Engineer: The target is a DUF1636 family protein from Roseobacteraceae.

Target sequence: MVTNLSEQTILICSRCCGASEARHLKAALTGHVPSGTKFRAVDCLAGCDFPPVIGLQGAGKASYLFGAISTPQEIAGFAEFSLQYADSKTGWTSSTERPVALQDKTLARLPALFIGR

Starting nanobody sequence: EVQLVESGGGLVQPGGSLRLSCAASGSISSIIGKAWYRQAPGKGRELVAGINYDGNTYYADSVKGRFTISRDNAKNTLYLQMNSLRPEDTAVYYCAFYEEGRSPLSIIEYWGQGTLVTVSS

Predicted structure:
């Protein structure tokens, strides 16, 4: 049976914030993100100056990297963004379309790869 | 193996109330989140309400103030109190439990088969 998978992945840099904080971030987001969202620990996302660093990726969509996502408001803002991202065909957003808690936290936004590029 | 069973669905008039329940039929060793989703005809499955490990709740804008998610950890049961029901709340409602997986940051998802809620005159 095929379930409602979001086909999106939340990346958490576990080296910069430690495994315990990475598990806490996962636990705080669980139940607040789209069904089927995967969590993946990664060693480094090149955001060491702004821990904790959290990424969001989906097939055929823009990718995002956010830094210093630690307060309850910031975590809730990221969860809200993950829901927006799941409903988006391209994943592309302007900064003002994202939750206010994230607007100064974006470290990177990378375009999706297009076939034939 | 763990199975989730939803109950409490049915036909109700606009403005009415229903209480959905979701019970686990086995043991889940470390539950870190629970949620209710719904799927209306012709639409994708949307998150309605959730409770994370810290006990913090989320509600979709369309249900805020009308629906209340709650849990009974001793009974491994999740509830959704639905008040002031509208025709647009008509959907199959699914519960999900999330268990911490074996690999770092991994999650195991458990889903019920769904319970139908129909809101019509």
């Amino acid at each position: 049976m095929v379930t409602n998978l979001s086909e999106q992945t939340i990346l958490i840099c576990s080296r910069c914030c430690g495994a315990s904080e990475a598990r806490h971030l996962k636990a705080a987001l669980t139940g607040h993100v789209p069904s089927g969202t995967k969590f993946r620990a990664v060693d480094c996302l090149a955001g060491c100056d702004f821990p904790p660093v959290i990424g969001l990726q989906g097939a055929g969509k823009a990718s995002y990297l956010f830094g210093a996502i630690s307060t309850p408001q910031e975590i809730a803002g990221f969860a809200e963004f993950s829901l927006q991202y799941a409903d988006s065909k391209t994943g592309w957003t302007s900064s003002t379309e994202r939750p206010v808690a994230l607007q100064d936290k974006t470290l990177a936004r990378l375009p999706a790869l297009f076939i034939g590029r | 193996e763990v199975q989730l069973v939803e109950s409490g669905g049915g036909l109700v008039q606009p403005g009415g109330s229903l209480r959905l329940s979701c019970a686990a039929s086995g043991s889940i060793s470390s539950i870190i989140g629970k949620a209710w989703y719904r799927q209306a005809p012709g639409k994708g499955r949307e998150l309605v309400a959730g409770i994370n490990y810290d006990g913090n709740t989320y509600y979709a804008d369309s249900v805020k103030g009308r629906f209340t998610i709650s849990r009974d950890n001793a009974k491994n049961t999740l509830y959704l109190q639905m008040n002031s029901l509208r025709p647009e709340d008509t959907a199959v409602y699914y519960c999900a439990f999330y268990e911490e997986g074996r690999s770092p940051l991994s999650i195991i998802e458990y889903w019920g088969q769904g319970t139908l809620v129909t809101v019509s005159s």

Analyst: All structures and binding effects here are computed predictions, not measurements.

Engineer: Numbering sequentially along each chain, what does changing the binder's tyrosine 58 to valine in CDR2 do?

Analyst: Predicted affinity is about the same. Tyrosine rests against the target's His32 and Leu83, while the shorter valine reaches only His32, apparently at little cost. The starting design remains the incumbent.

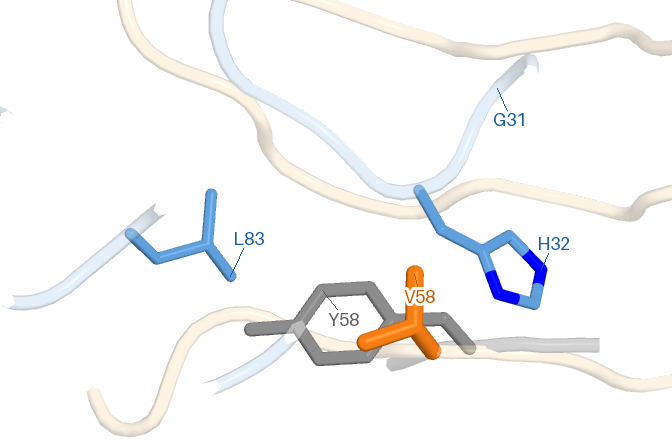
Tyrosine 58 to valine, with the old side chain gray, the new one orange, and target Gly31, His32 and Leu83 blue. Here and below, any dashes link polar atoms that lie close in one sampled model; the text follows the consensus of the predictions, so the two can differ.

Engineer: And tyrosine 58 to lysine?

Analyst: Predicted affinity is higher, making this mutant the incumbent. Lysine keeps the contacts with target His32 and Leu83 and adds Ala79. Its long, flexible chain may fit along that helix better than a ring.

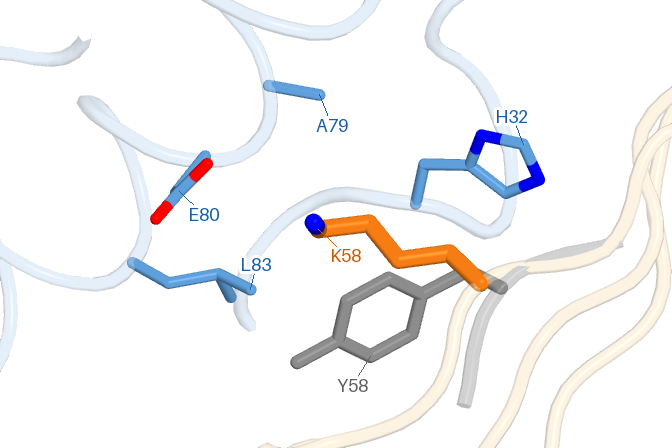
Tyrosine 58 to lysine, beside target His32, Ala79, Glu80 and Leu83.

Engineer: What about asparagine 52 to aspartate in CDR2, with leucine 105 to arginine in CDR3?

Analyst: Predicted affinity is far lower, and no reliable pose emerges. Asn52 hydrogen-bonds to the backbone of target Ala28, and Leu105 nestles among target Ile12, Ala22, Lys26, Phe39 and Ala41. Aspartate lacks the amide donor, and arginine brings positive charge to a largely nonpolar patch beside a lysine. Either could be responsible.

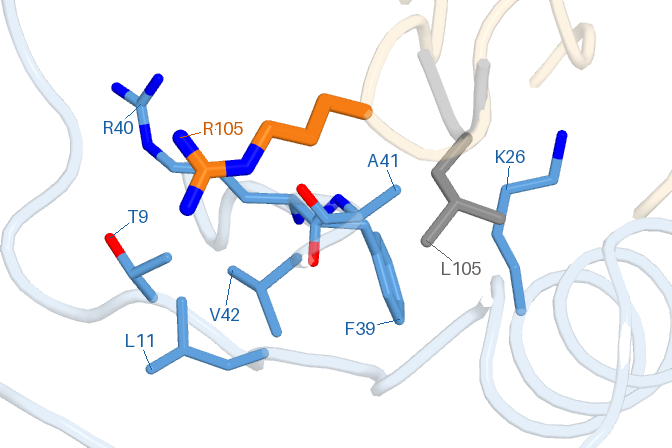
Leucine 105 to arginine, overlaid on the earlier pose near target Lys26, Phe39, Arg40 and Ala41.

Engineer: How does tyrosine 53 to phenylalanine in CDR2 fare?

Analyst: It leaves predicted affinity essentially unchanged. Both rings lie against target Ala27, suggesting that the hydroxyl adds little. The incumbent keeps tyrosine.

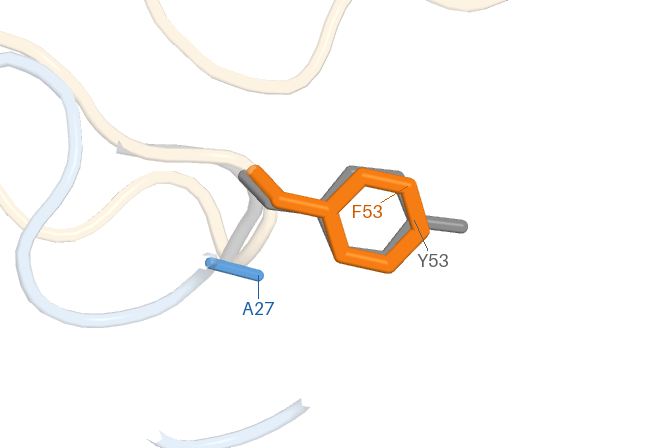
Tyrosine 53 to phenylalanine, beside target Ala27.

Engineer: What happens with lysine 58 to asparagine?

Analyst: Predicted affinity is lower. Asparagine still touches target His32 and gains a hydrogen bond to its backbone, but gives up Ala79 and Leu83. The new bond seemingly cannot replace lysine's combination of reach and charge, so lysine stays.

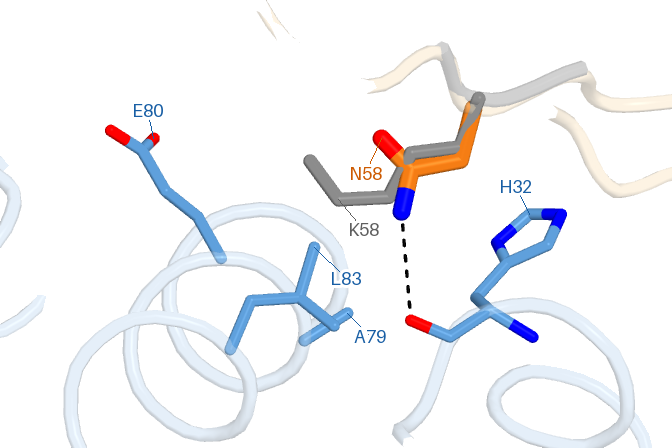
Lysine 58 to asparagine, with target His32, Ala79, Glu80 and Leu83.

Engineer: And glycine 50 to leucine in CDR2, plus glutamate 100 to glycine in CDR3?

Analyst: This mutant has much lower predicted affinity and cannot be placed with confidence. Gly50 grazes target Gly31 and His32, where leucine may lack room. Glu100 forms salt bridges with target Arg23 and Lys26, which glycine cannot make. The two effects are not separable here.

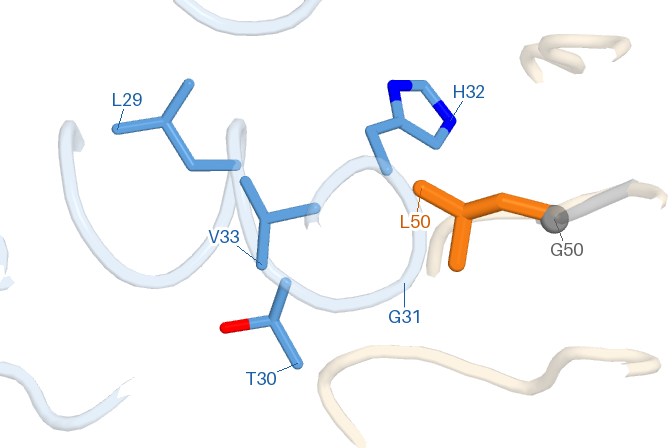
Glycine 50 to leucine, overlaid on the earlier pose near target Thr30, Gly31 and His32.

Engineer: What about isoleucine 28 to leucine in CDR1 and threonine 57 to isoleucine in CDR2?

Analyst: Predicted affinity holds about level. Binder position 28 has no steady target contact either way, and position 57 only brushes target His32. The binder's Gly50 gains a backbone hydrogen bond to His32 without evident benefit, and neither substitution is kept.

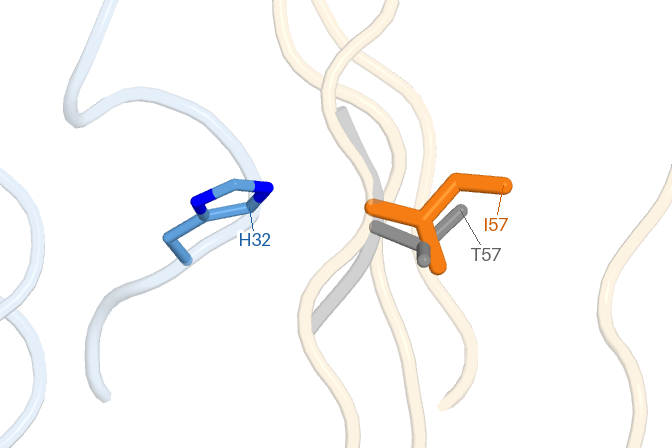
Threonine 57 to isoleucine, beside target His32.

Engineer: What does glutamate 100 to valine do?

Analyst: Predicted affinity is far lower, with no dependable pose. Glutamate lies against target Arg23 and pairs with both its charge and that of Lys26. Short, neutral valine probably offers that helix neither the attraction nor the reach.

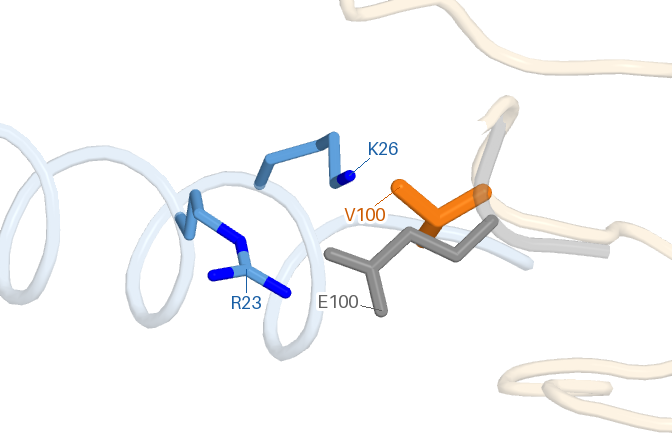
Glutamate 100 to valine, overlaid on the earlier pose by target Arg23 and Lys26.

Engineer: How about aspartate 54 to alanine in CDR2, with leucine 105 to methionine?

Analyst: There is no clear change in predicted affinity. Alanine loses a faint contact with target His24. Methionine covers much the same target patch as leucine, trading Ile12 for Arg23 and Arg40, so another sizeable hydrophobic residue seems tolerated. Binder Tyr53 and the Pro104 backbone gain hydrogen bonds to target His24 and Lys26 respectively, yet the incumbent stands.

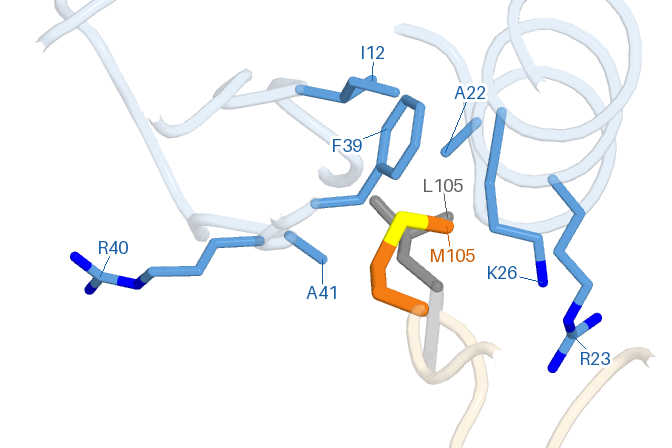
Leucine 105 to methionine, among target Ile12, Ala22, Arg23, Lys26, Phe39, Arg40 and Ala41.

Engineer: And glycine 33 to leucine in CDR1?

Analyst: Predicted affinity is much lower. Glycine skims target Thr30, whereas leucine presses against it and the pose shifts. Binder Tyr37 moves its hydrogen bond from the backbone of target Val33 to that of Gly31 and leaves Pro34, while binder Ala35 loses target Gly31. Despite some new contacts, the added bulk appears to unseat the binder from this loop.

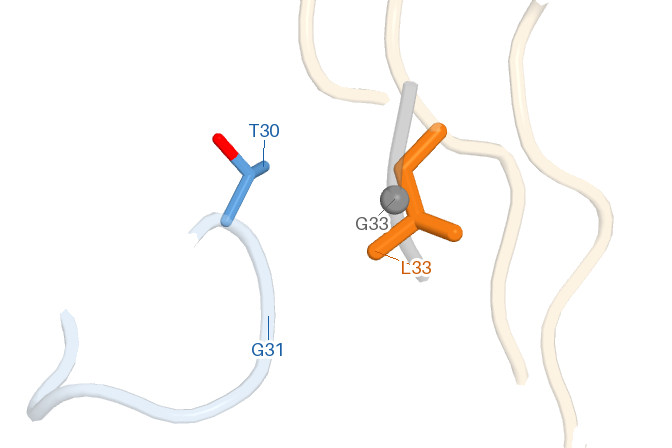
Glycine 33 to leucine, beside target Thr30 and Gly31.

Engineer: What about asparagine 56 to isoleucine in CDR2, with isoleucine 107 to asparagine in CDR3?

Analyst: The pair gives higher predicted affinity, and both join Lys58 in the incumbent. Position 56 keeps its backbone hydrogen bond to target His32 and now also packs against that residue. Position 107 still touches target Lys26, and its new amide hydrogen-bonds to Lys26 and Thr30. Elsewhere, binder Asp54 gains a hydrogen bond to target His24, and binder Tyr98 loses target Gly31. Either substitution, or both, could supply the gain.

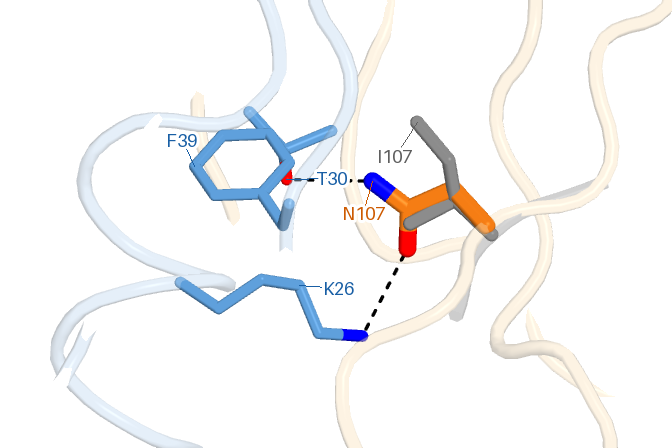
Isoleucine 107 to asparagine, with target Lys26, Thr30 and Phe39.

Engineer: How does glycine 33 to tyrosine fare with tyrosine 98 to tryptophan in CDR3?

Analyst: Predicted affinity is far lower, and the placement is uncertain. The binder's Gly33 and Tyr98 both sit by target Thr30, so enlarging them plausibly crowds the same spot.

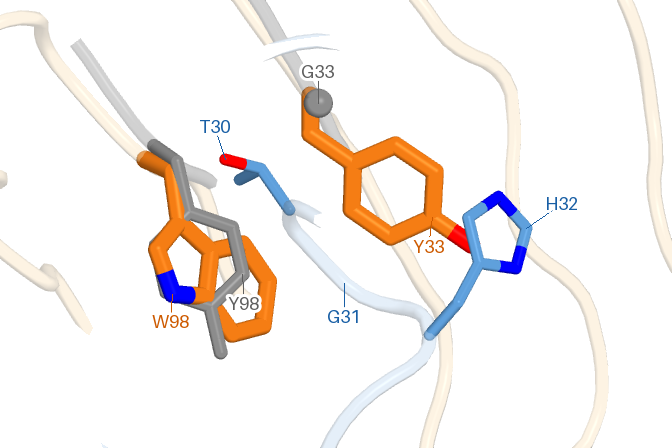
Glycine 33 to tyrosine and tyrosine 98 to tryptophan, near target Thr30, Gly31 and His32.

Engineer: And asparagine 52 to serine with asparagine 107 to glycine?

Analyst: Much lower predicted affinity results, without a trustworthy pose. In the incumbent, Asn52 bonds to the backbone of target Ala28, and Asn107 to target Lys26 and Thr30. Serine may be too short to stand in and glycine has no side chain, but their shares of the loss are unknown.

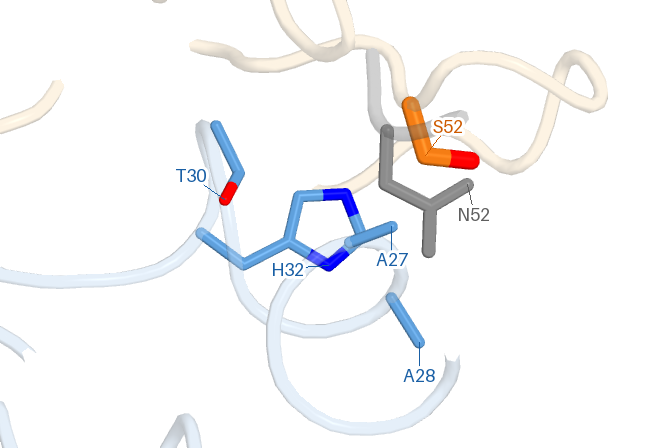
Asparagine 52 to serine, overlaid on the earlier pose near target Ala27, Ala28, Thr30 and His32.

Engineer: What does alanine 35 to aspartate in CDR1 do?

Analyst: It makes predicted affinity far lower, and no convincing complex forms. Alanine's methyl group sits against target Gly31. Aspartate would probably bury a larger, charged group there without a partner.

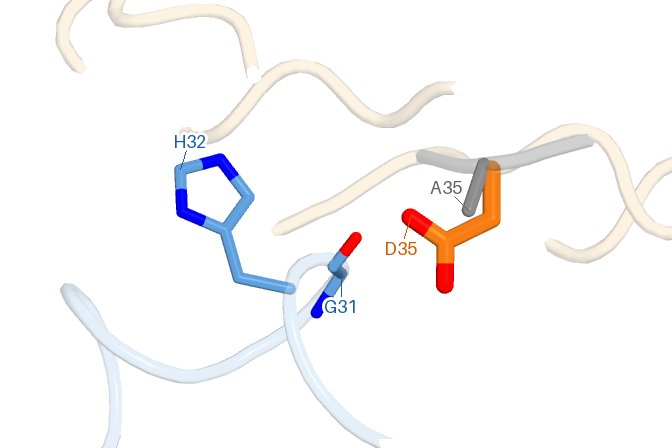
Alanine 35 to aspartate, overlaid on the earlier pose by target Gly31 and His32.

Engineer: What about tyrosine 53 to glutamine and isoleucine 56 to threonine?

Analyst: Predicted affinity is much lower, with the binding mode unresolved. Tyr53 leans on target Ala27 and Ile56 on target His32. Both replacements offer less nonpolar surface, which may weaken that packing, though neither is isolated.

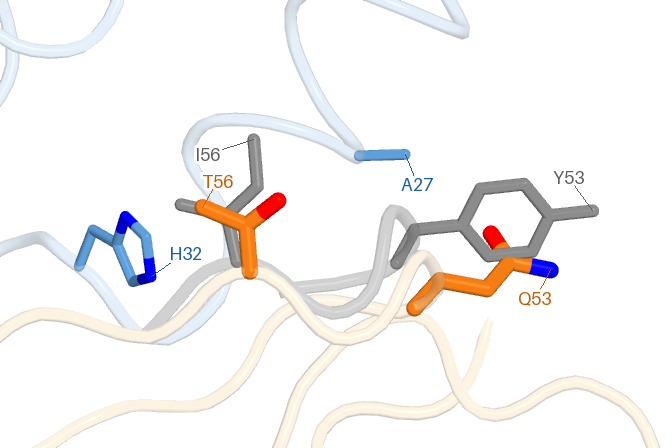
Tyrosine 53 to glutamine and isoleucine 56 to threonine, overlaid on the earlier pose by target Ala27 and His32.

Engineer: And tyrosine 98 to glycine with leucine 105 to alanine?

Analyst: This mutant's predicted affinity is far lower, and it finds no reliable pose. It removes the ring resting on target Thr30 and most of the side chain covering the target's Ile12 and Phe39 patch, probably leaving gaps at both sites.

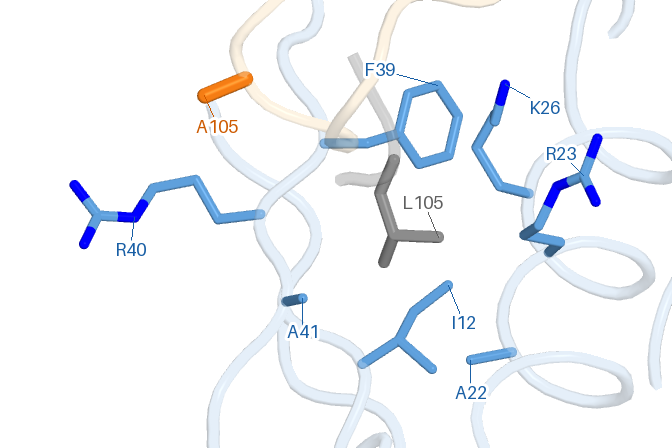
Leucine 105 to alanine, overlaid on the earlier pose among target Ile12, Ala22, Lys26, Phe39 and Ala41.

Engineer: How about tyrosine 98 to phenylalanine with glutamate 100 to aspartate?

Analyst: Predicted affinity is lower. Phenylalanine keeps target Thr30 and adds Gly31. Aspartate retains both salt bridges but stops packing against target Arg23, and binder Asp54 loses its bond to target His24. Glutamate's extra length may matter, although the paired substitution leaves that uncertain.

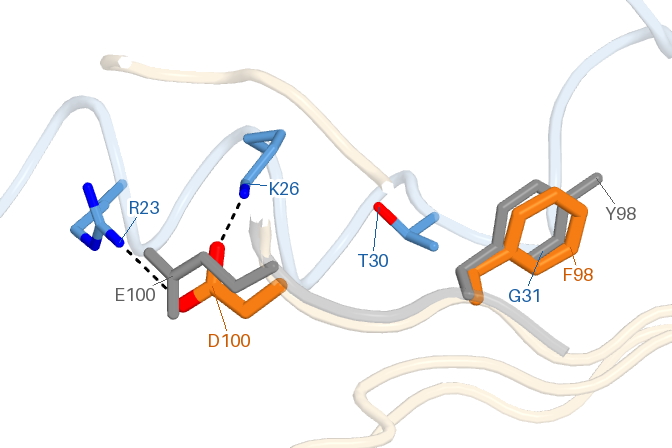
Tyrosine 98 to phenylalanine and glutamate 100 to aspartate, with target Arg23, Lys26, Thr30 and Gly31.

Engineer: What happens with glutamate 100 to phenylalanine?

Analyst: Predicted affinity comes out lower. The salt bridges to target Arg23 and Lys26 disappear, but the ring lies against Arg23 and Ala27. That packing may partly offset the lost charge in a way valine cannot.

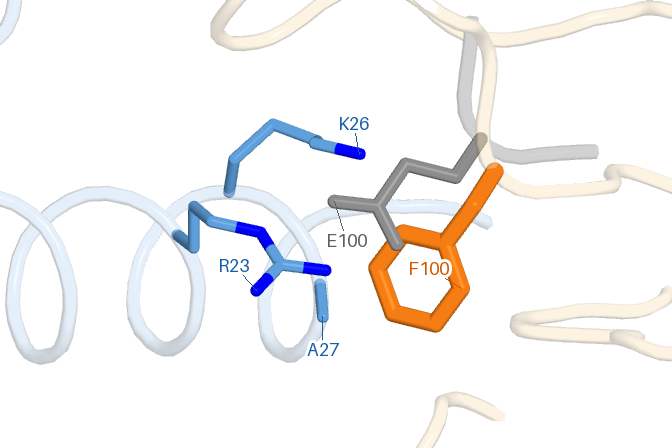
Glutamate 100 to phenylalanine, beside target Arg23, Lys26 and Ala27.

Engineer: And glycine 50 to asparagine, with proline 104 to leucine in CDR3?

Analyst: Predicted affinity is far lower, and no pose is dependable. Gly50 only grazes target Gly31 and His32, and Pro104 target Ala41, so lost contacts explain little. Crowding at position 50 or an altered CDR3 shape is possible.

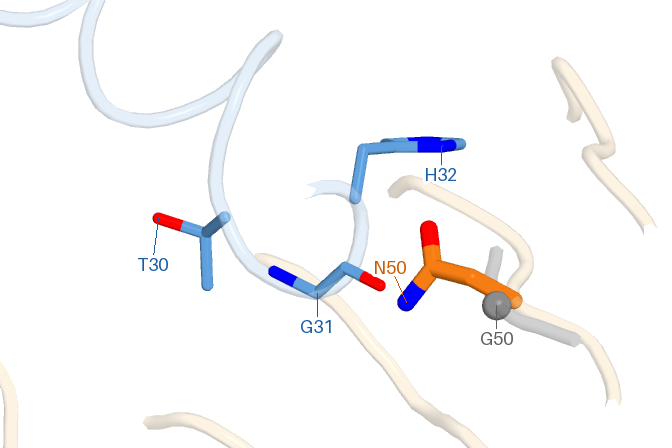
Glycine 50 to asparagine, near target Thr30, Gly31 and His32.

Engineer: Which design is best overall?

Analyst: The incumbent carrying tyrosine 58 to lysine, asparagine 56 to isoleucine and isoleucine 107 to asparagine. Its predicted affinity is far higher than the starting design's, and its interface is modelled confidently. In this complex, Lys58 also forms a salt bridge with target Glu80, though the binder's Asp61 puts a like charge near that glutamate.

Final sequence: EVQLVESGGGLVQPGGSLRLSCAASGSISSIIGKAWYRQAPGKGRELVAGINYDGITKYADSVKGRFTISRDNAKNTLYLQMNSLRPEDTAVYYCAFYEEGRSPLSNIEYWGQGTLVTVSS

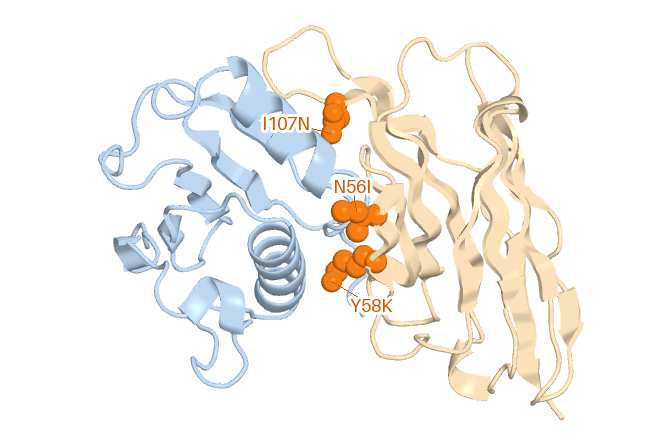
The whole final complex, with the target pale blue, the binder pale orange, and side chains that differ from the start as orange spheres.

Engineer: What does this target want from a binder?

Analyst: The predictions favor glutamate at binder position 100, facing target Arg23 and Lys26, and lysine at 58, reaching the target helix around Ala79 and Glu80. On evidence from paired substitutions, they also favor leucine or methionine at 105 for the nonpolar patch, hydrogen-bonding asparagines at 52 and 107, isoleucine at 56 against target His32, and tyrosine at 98 against target Thr30. Either tyrosine or phenylalanine serves at 53. The binder's framework residues Tyr37, Leu47 and Trp111 also meet the target loop from His32 to Ser35, but no mutant tests them.

The predictions favor keeping binder positions 33, 35 and 50 small, where the target's Thr30 to His32 stretch comes close. They disfavor bulk at 33, aspartate at 35 and loss of the charge at 100, and, less certainly, bulk at 50 or a charged or very small residue at 105.